# Fitting a nanobody to the helical face of an acylphosphatase

The surface covered by this nanobody consisted of two helices and their neighboring loops on an acylphosphatase from Methanomicrobiales. It offered aromatic and methionine side chains, interspersed with acidic ones.

Target sequence: MAIKRSRVIAEGRVQGVGYRMFVRDLAAMYHLNGWVKNCTDGTVEVVIEGEEESVNEMIEAMYARDSYVIRVDRLITKKETPIGDTGFEIRR

Starting nanobody: EVQLVESGGGLVQAGGSLRLSCAASGFTVSSYIMGWYRQAPGKQRVVVASIPRSGSTSYANSVKGRFTISRDNAKNTVYLQMNSLKPEDTAVYYCARGGFDEEGYFLSWGQGTQVTVSS

In silico complex, binder last:
Amino acid sequence: MAIKRSRVIAEGRVQGVGYRMFVRDLAAMYHLNGWVKNCTDGTVEVVIEGEEESVNEMIEAMYARDSYVIRVDRLITKKETPIGDTGFEIRR
Amino acid sequence: EVQLVESGGGLVQAGGSLRLSCAASGFTVSSYIMGWYRQAPGKQRVVVASIPRSGSTSYANSVKGRFTISRDNAKNTVYLQMNSLKPEDTAVYYCARGGFDEEGYFLSWGQGTQVTVSS
Repeated sequence: MAIKRSRVIAEGRVQGVGYRMFVRDLAAMYHLNGWVKNCTDGTVEVVIEGEEESVNEMIEAMYARDSYVIRVDRLITKKETPIGDTGFEIRR
Repeated sequence: EVQLVESGGGLVQAGGSLRLSCAASGFTVSSYIMGWYRQAPGKQRVVVASIPRSGSTSYANSVKGRFTISRDNAKNTVYLQMNSLKPEDTAVYYCARGGFDEEGYFLSWGQGTQVTVSS
């Protein structure tokens, strides 16, 4: 199985609305490693690493389409070389 | 109202099998990523298996090859088949779904079902 690492910038109403907790729980359910943080420009930055199919599915789920409070206007993705991250954390 | 009702737990000898069920109401299980979590005494609740909307399942390393998550959309039910059980699998097992409200994201789960594996 191919290992993929993606860096994702979420734009929209994504801070102060539980989005980092949502992302953490998605990563746990997809068994992906990495981290999530709020950025000073109002975006949320996410890194996820693991099985490629799981990474792709998690990115689609990160739109949070069932929420009327979280609004993801755009996810900007960039593929990176895997580095062997372990665990998943919410960073400052 | 969203409800998740876990059942099928019990006492089983090591090497045995159990099948857990999660009957869902108030939502359609195929529209969400569903997961099974477990909590051993004195430990944090952790995910052991998940089934996303696509149906492509994921497992924690400690249960891979022994546990199988599945869903029956007609019965709106998620299952966890647990084979080759070990004493380390002793825990309360919870079915879980992510949800959203006026304040953002939250995780919903039921009251859990006890699984006890004797050596």

All structures and outcomes here were computed by a structure prediction model, not measured, and real binding may differ. Residues are numbered sequentially along each chain, not by an antibody scheme.

At the start, the binder's Ile33, Tyr37 and Ser50 gathered around target Met29. From CDR3, the third complementarity-determining loop, Phe100 and Tyr105 both reached target Phe22. Each trial made one or more substitutions in the best design so far and was compared with it.

## The loops around Met29 and Tyr30 of the target

Trial 1 made Gly35→Tyr in CDR1, and the calculation disfavored it. The glycine had only grazed target Met29, and with tyrosine the binder could not be placed reliably. There may have been too little room for a ring.

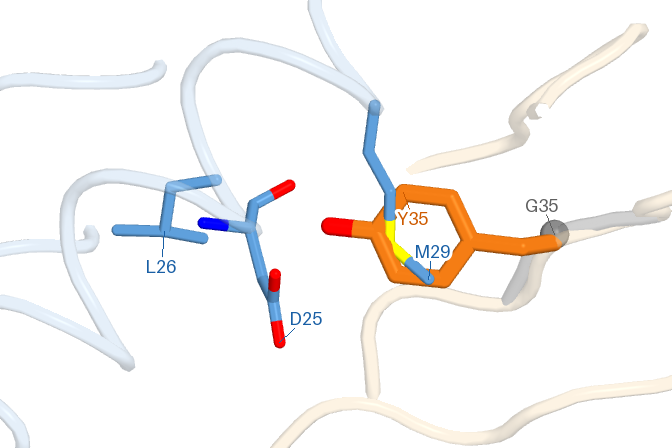
Gly35→Tyr, laid onto the earlier pose near target Asp25, Leu26 and Met29, with the old residue in gray, the new in orange and the target's in blue. These views use one predicted model apiece and draw its polar contacts as dashes; the text goes by what most predictions agree on, which may be fewer bonds.

In trial 2, Ser56→Glu + Gly104→Glu was disfavored. Ser56 in CDR2 had brushed target Glu53 and Glu57, and Gly104 in CDR3 had brushed target Val17 and Val69. No dependable complex emerged. Repulsion between Glu56 and the target's glutamates was plausible, although either substitution could have been responsible.

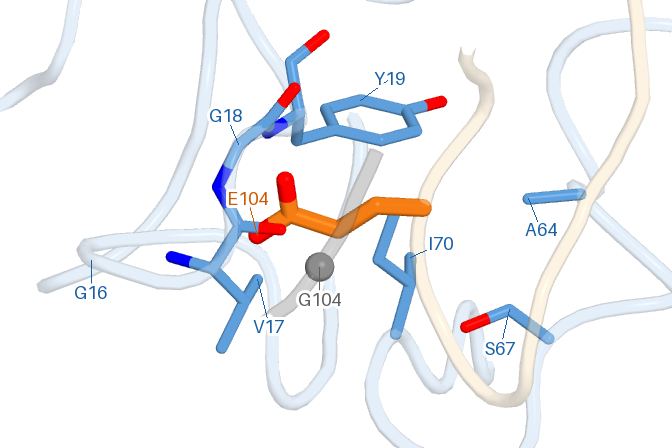
Gly104→Glu, laid onto the earlier pose near target Val17, Gly18 and Ile70.

Trial 3 combined Ser56→Tyr + Ser58→Pro in CDR2 and was strongly favored by the calculation. Where serine had hardly reached, Tyr56 lay against target Tyr30, Glu53, Ser54 and Glu57 and hydrogen-bonded to that Ser54. Position 58 shifted from target His31 to Tyr30. The broad ring and its new contacts may have outweighed the loss of binder Ile33 from target Tyr30 and binder Tyr37 from target Met29, but proline's share could not be separated. Both substitutions were carried forward.

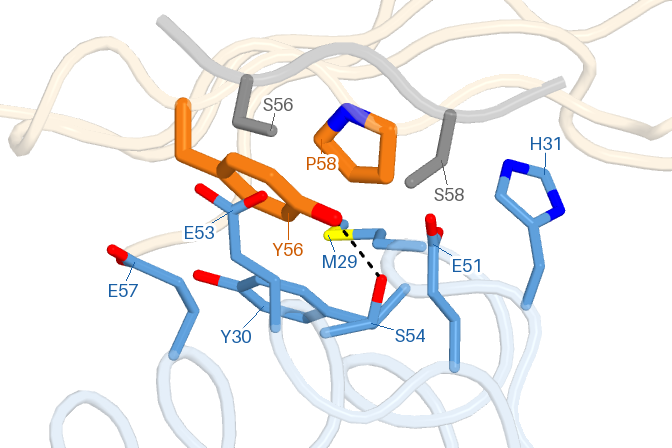
Ser56→Tyr + Ser58→Pro with target Tyr30, His31, Glu53, Ser54 and Glu57.

Pro52→Trp + Arg53→Asn, also in CDR2, was strongly disfavored in trial 4. Pro52 had rested on target Tyr30, and Arg53 had formed a salt bridge with target Asp66. The variant's placement was uncertain, perhaps because of the bulky indole, the missing charge or both.

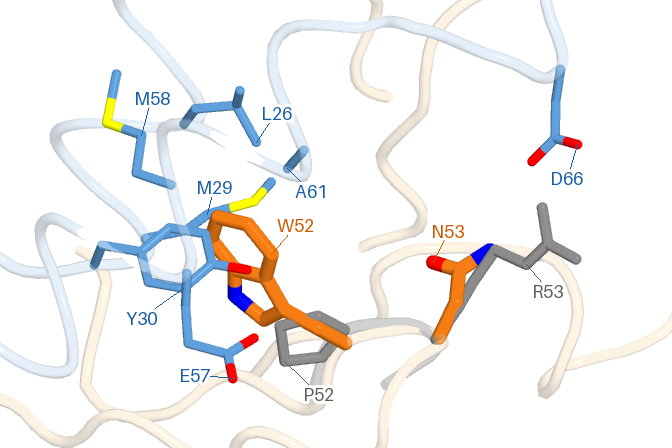
Pro52→Trp + Arg53→Asn, overlaid on the earlier pose near target Tyr30, Glu57 and Asp66.

## CDR3 and the surroundings of target Phe22

Trial 5 tested Phe100→Tyr, which the calculation disfavored. Either ring contacted target Phe22, Ala64, Asp66, Ser67 and Ile70, and binder Leu107 gained contact with target Asp25. The contacts therefore did not explain the result. One possibility was the cost of partly burying a hydroxyl without a hydrogen-bond partner.

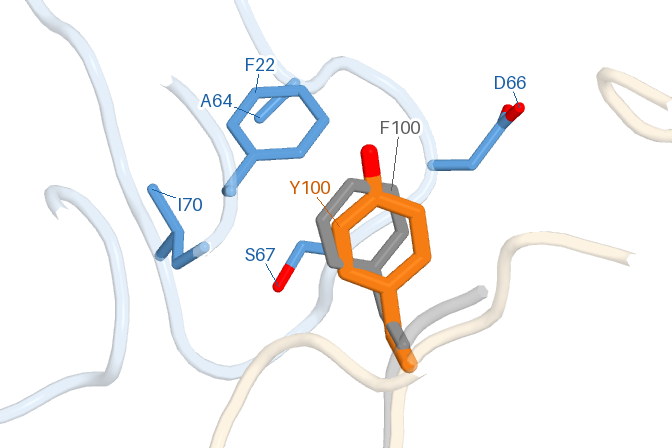
Phe100→Tyr among target Phe22, Ala64, Asp66, Ser67 and Ile70.

In trial 6, Phe100→Gln + Leu107→Tyr was strongly disfavored. It replaced a well-surrounded aromatic ring with a flexible polar amide and enlarged a residue that had only skimmed target Asp25 and Met29. The model found no convincing arrangement. Loss of the ring was a likely cause, though it was not tested alone.

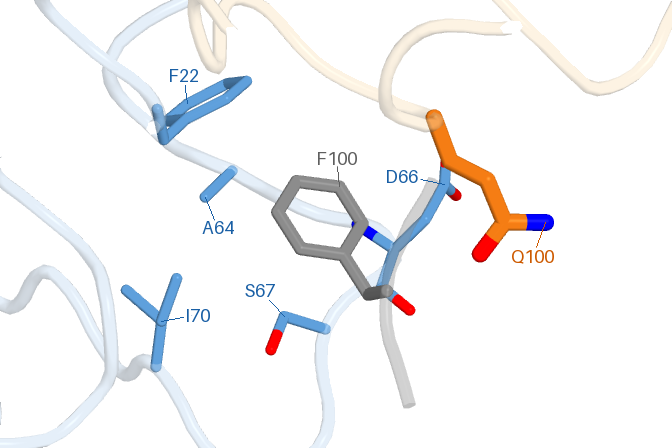
Phe100→Gln, overlaid on the earlier pose near target Phe22, Ala64 and Ile70.

Trial 7 made Gly104→Phe, and the calculation strongly disfavored it. Glycine had lain just within reach of target Val17 and Val69, whereas the variant could not be positioned with confidence. Together with trial 2, this suggested that the loop needed glycine's small size or backbone freedom.

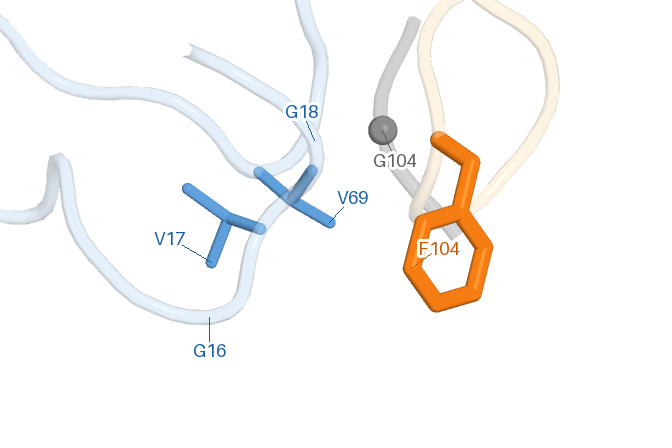
Gly104→Phe beside target Gly16, Val17, Gly18 and Val69.

## CDR2 and the target's Tyr30, His31 and Ser54

Arg53→Pro + Tyr56→Arg was disfavored in trial 8. Arg56 formed salt bridges with target Glu51, Glu53 and Glu57 and kept a hydrogen bond to target Ser54, but lacked tyrosine's contact with target Tyr30. Pro53 gave up the bridge to target Asp66, and binder Lys64 lost its bridge to target Glu51. Although binder Ile33 and Tyr37 recovered their original contacts, the gains apparently did not repay the losses.

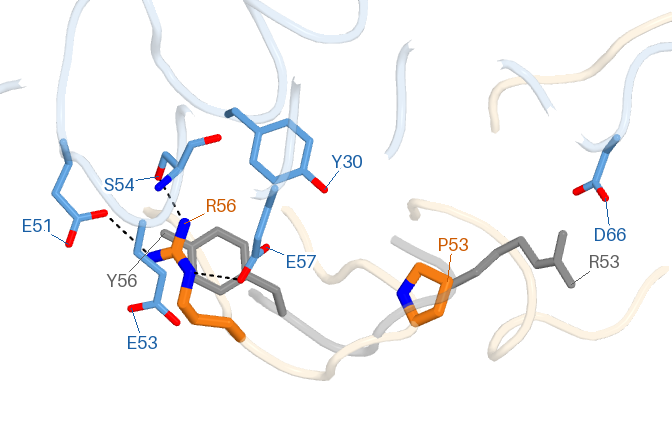
Arg53→Pro + Tyr56→Arg with target Tyr30, Glu51, Glu53, Glu57 and Asp66.

Trial 9 made Pro52→Ser, which the calculation favored. Serine touched target Tyr30 just as proline had, and the differences lay elsewhere: binder Ile33 regained target Tyr30, binder Tyr37 regained target Met29, and binder Leu107 met target Asp25. Releasing proline's backbone constraint may have let these residues settle. The variant became the best design so far.

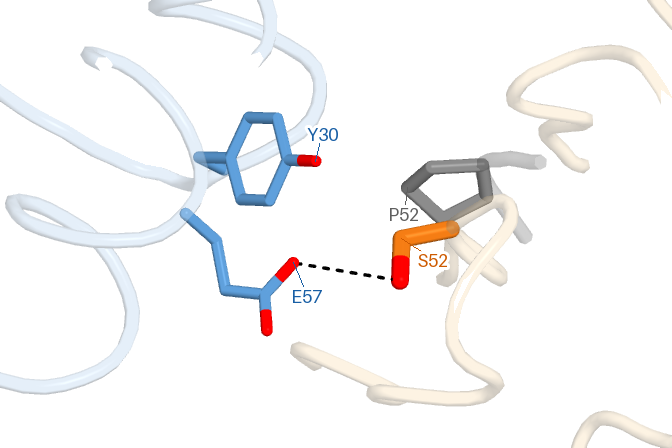
Pro52→Ser beside target Tyr30 and Glu57.

In trial 10, Pro58→Tyr was strongly disfavored. Proline had by now nestled against target Tyr30 and His31, and its replacement left no trustworthy model of the complex. A compact, rigid residue seemed to suit this spot better than a large aromatic one.

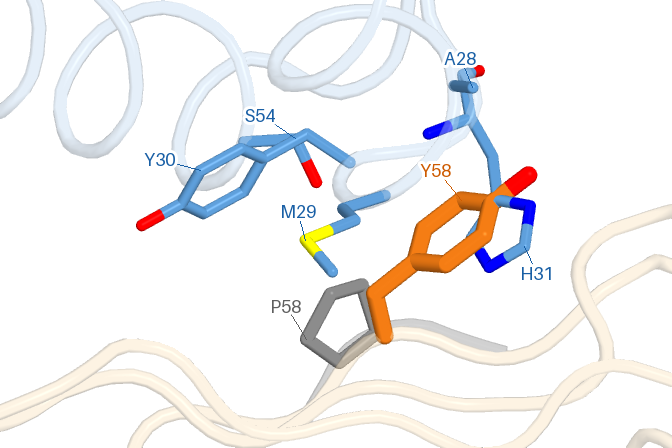
Pro58→Tyr, laid onto the earlier pose near target Tyr30, His31 and Ser54.

Trial 11 paired Pro58→Leu + Leu107→His, and the calculation strongly disfavored the pair. The original residues had contacted target Tyr30 and His31 from CDR2 and target Asp25 from CDR3. Without a reliable placement for the variant, there were no new contacts from which to divide the blame.

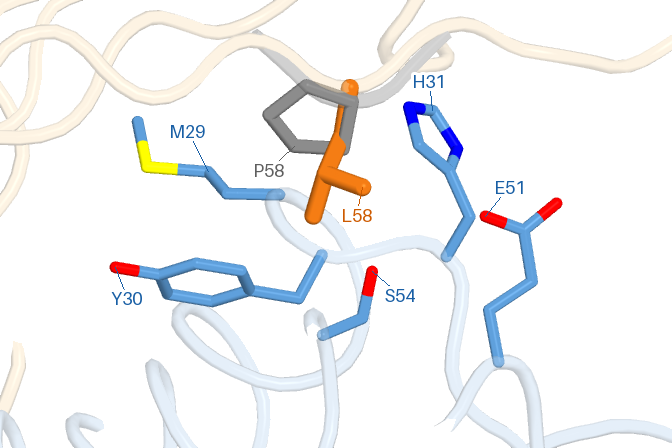
Pro58→Leu, laid onto the earlier pose near target Tyr30, His31 and Glu51.

Gly35→Ser + Pro58→Tyr, in trial 12, was strongly disfavored. Ser35 made no consistent contact, and Tyr58 kept target Tyr30 but not His31. Binder Tyr37 left target Met29, while binder Tyr56 lost target Glu53 and its hydrogen bond to the backbone of target Ser54. Tyr58 alone had been enough for a large setback, so serine's effect remained unclear.

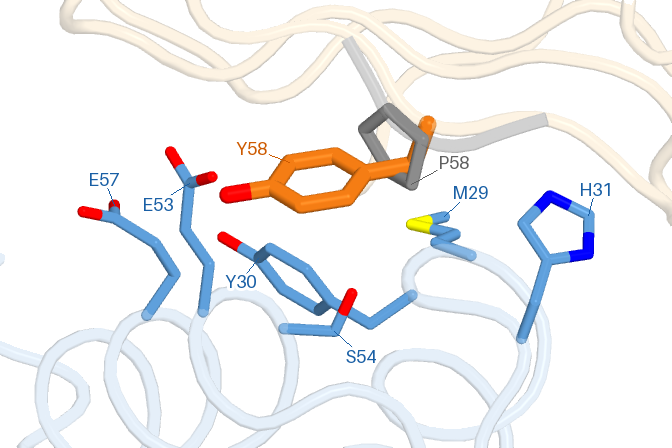
Pro58→Tyr with target Tyr30, His31, Glu53 and Ser54.

Trial 13 introduced Ser50→Arg + Tyr56→Ile and was strongly disfavored. Ser50 had touched target Met29 and hydrogen-bonded to its backbone, while Tyr56 had bonded to both the side chain and backbone of target Ser54. No clear binding arrangement remained. Arginine may have been too long for serine's place, and isoleucine offered neither ring nor hydroxyl, but their effects were not separated.

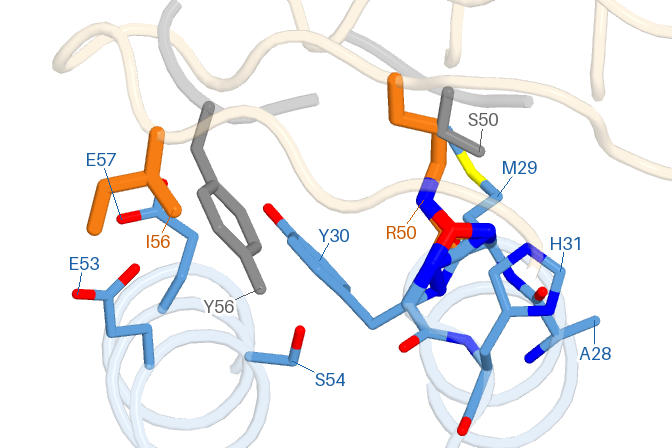
Ser50→Arg + Tyr56→Ile with target Met29, Tyr30, Ser54 and Glu57.

Trial 14 tested Pro58→Leu alone, and the calculation strongly disfavored it. Leucine retained target Tyr30 but not His31, and binder Tyr56 lost its packing and hydrogen bonds with target Ser54. As in trial 12, replacing proline went with a disturbance two residues away, suggesting that Pro58 helped hold Tyr56 in position.

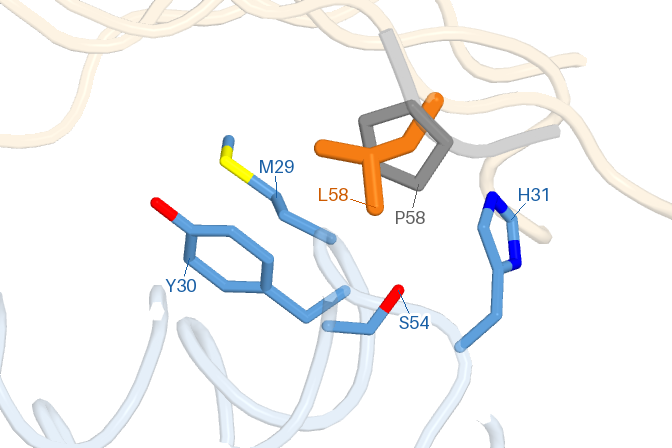
Pro58→Leu beside target Met29, Tyr30, His31 and Ser54.

## Along the target helix from Phe22 to Tyr30

In trial 15, Gly98→Leu in CDR3 was strongly favored by the calculation. Glycine had made no lasting contact, whereas leucine reached target Phe22, Asp25, Leu26 and Met29, apparently filling a vacancy over a largely nonpolar helix face. Binder Tyr105 also gained contact with target Gly18 and a backbone-to-backbone hydrogen bond with target Val17. Binder Ile33, Pro58 and Leu107 lost their respective contacts with target Tyr30, His31 and Asp25. Leu98 was carried forward.

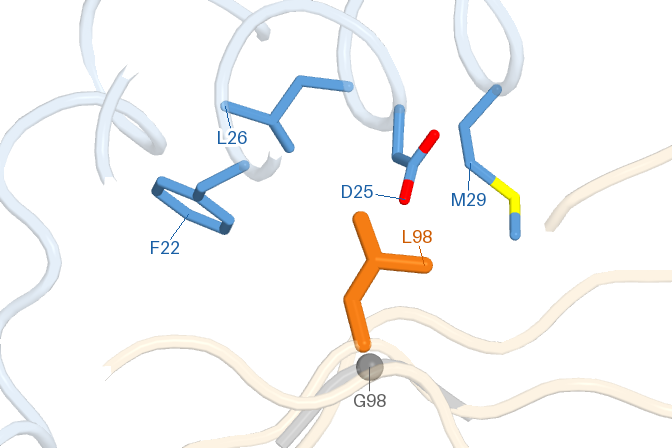
Gly98→Leu with target Phe22, Asp25, Leu26 and Met29.

Ile33→Tyr in CDR1 was disfavored in trial 16. Isoleucine had leaned on target Met29, while tyrosine touched target Ala61 instead. A branched aliphatic side chain against methionine was probably the better nonpolar match.

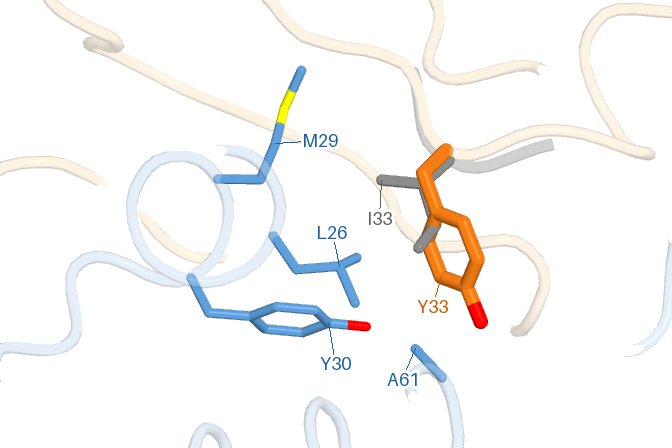
Ile33→Tyr with target Leu26, Met29, Tyr30 and Ala61.

Trial 17 made Gly35→Leu, which the calculation disfavored. Leucine pressed against target Met29, but binder Ile33 and Tyr37 lost that residue, and binder Val47 lost target His31. New hydrogen bonds, from binder Ser54 to target Glu57 and from binder Tyr105 to the backbone of target Met21, did not compensate. Consistent with the tyrosine and serine variants, glycine seemed useful for the room it left its neighbors.

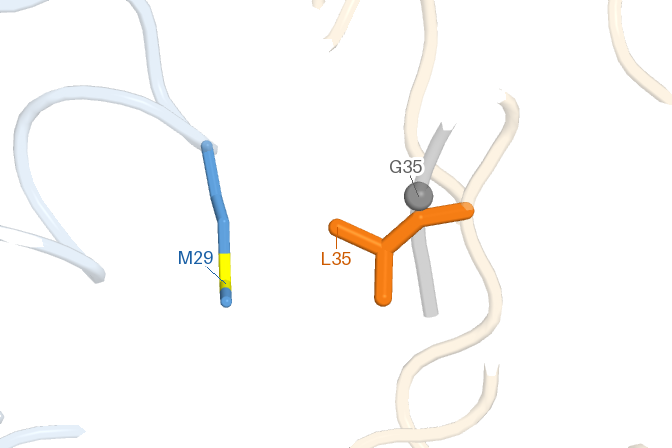
Gly35→Leu beside target Met29.

In trial 18, Tyr105→Phe was disfavored. The ring stayed on target Met21, Phe22 and Asp25, but the hydrogen bond to Asp25 disappeared, as did the backbone bond to target Val17 and the contact with target Gly18. Binder Ser54 gained a hydrogen bond to target Glu57, and binder Glu102 touched target Tyr68. Unlike the hydroxyl added at position 100, this one had a partner and probably helped anchor the loop.

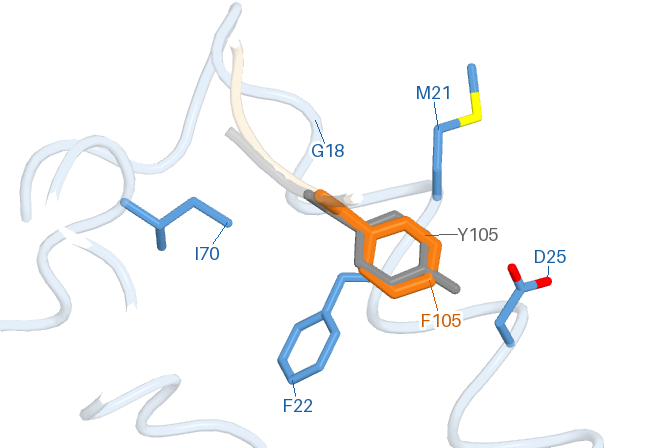
Tyr105→Phe with target Gly18, Met21, Phe22 and Asp25.

Trial 19 combined Ser50→Thr + Pro58→Gly, and the calculation strongly disfavored it. Threonine preserved serine's interactions with target Met29, but Gly58 left target Tyr30 and only grazed His31. Binder Leu98 lost target Asp25, while binder Ser54 gained a hydrogen bond to target Glu57. Losing proline's packing and rigidity was the likelier cause, though threonine could not be cleared.

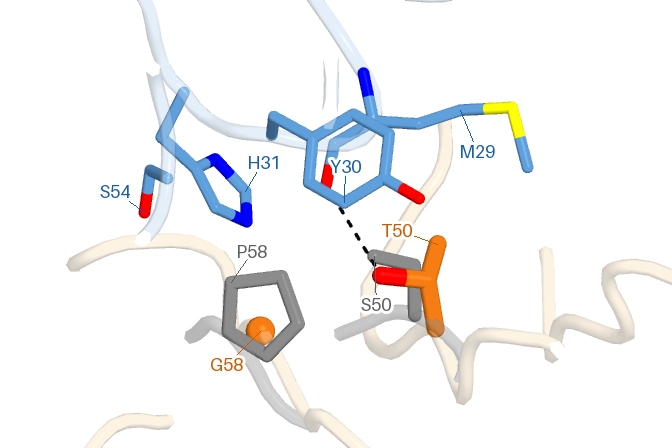
Ser50→Thr + Pro58→Gly with target Met29, Tyr30, His31 and Ser54.

## The interface as a whole

The best design overall came from trial 15 and carried Pro52→Ser + Ser56→Tyr + Ser58→Pro + Gly98→Leu. The calculation strongly favored it over the start and predicted its interface with confidence.

Final nanobody: EVQLVESGGGLVQAGGSLRLSCAASGFTVSSYIMGWYRQAPGKQRVVVASISRSGYTPYANSVKGRFTISRDNAKNTVYLQMNSLKPEDTAVYYCARLGFDEEGYFLSWGQGTQVTVSS

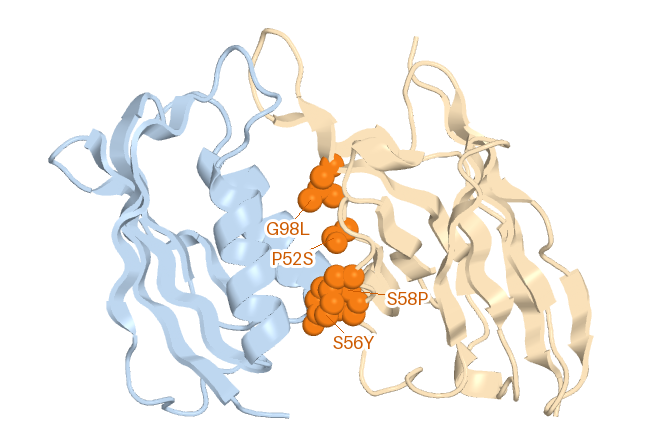
The final complex, with the target in pale blue, the binder in pale orange and side chains that differ from the start as orange spheres.

The predictions favored a binder that covered the target's Phe22, Leu26 and Met29 with nonpolar groups: leucine at 98 and phenylalanine at 100, with Ile33, Tyr37 and Val47 around the methionine. They favored tyrosine where it could both pack and hydrogen-bond, at 56 against target Tyr30 and Ser54 and at 105 against target Asp25. In CDR2, the preferred arrangement had serine at 52 and proline at 58, with a small hydroxyl-bearing residue at 50 bonded to the backbone of target Met29 and arginine at 53 paired with target Asp66, although positions 50 and 53 were never varied alone.

The predictions argued against enlarging the binder's Gly35 or Gly104, replacing Pro58, putting tyrosine at 33 or 100, or removing the hydroxyl at 105. Added bulk was favored where it appeared to fill open space, and disfavored where it appeared to crowd its neighbors.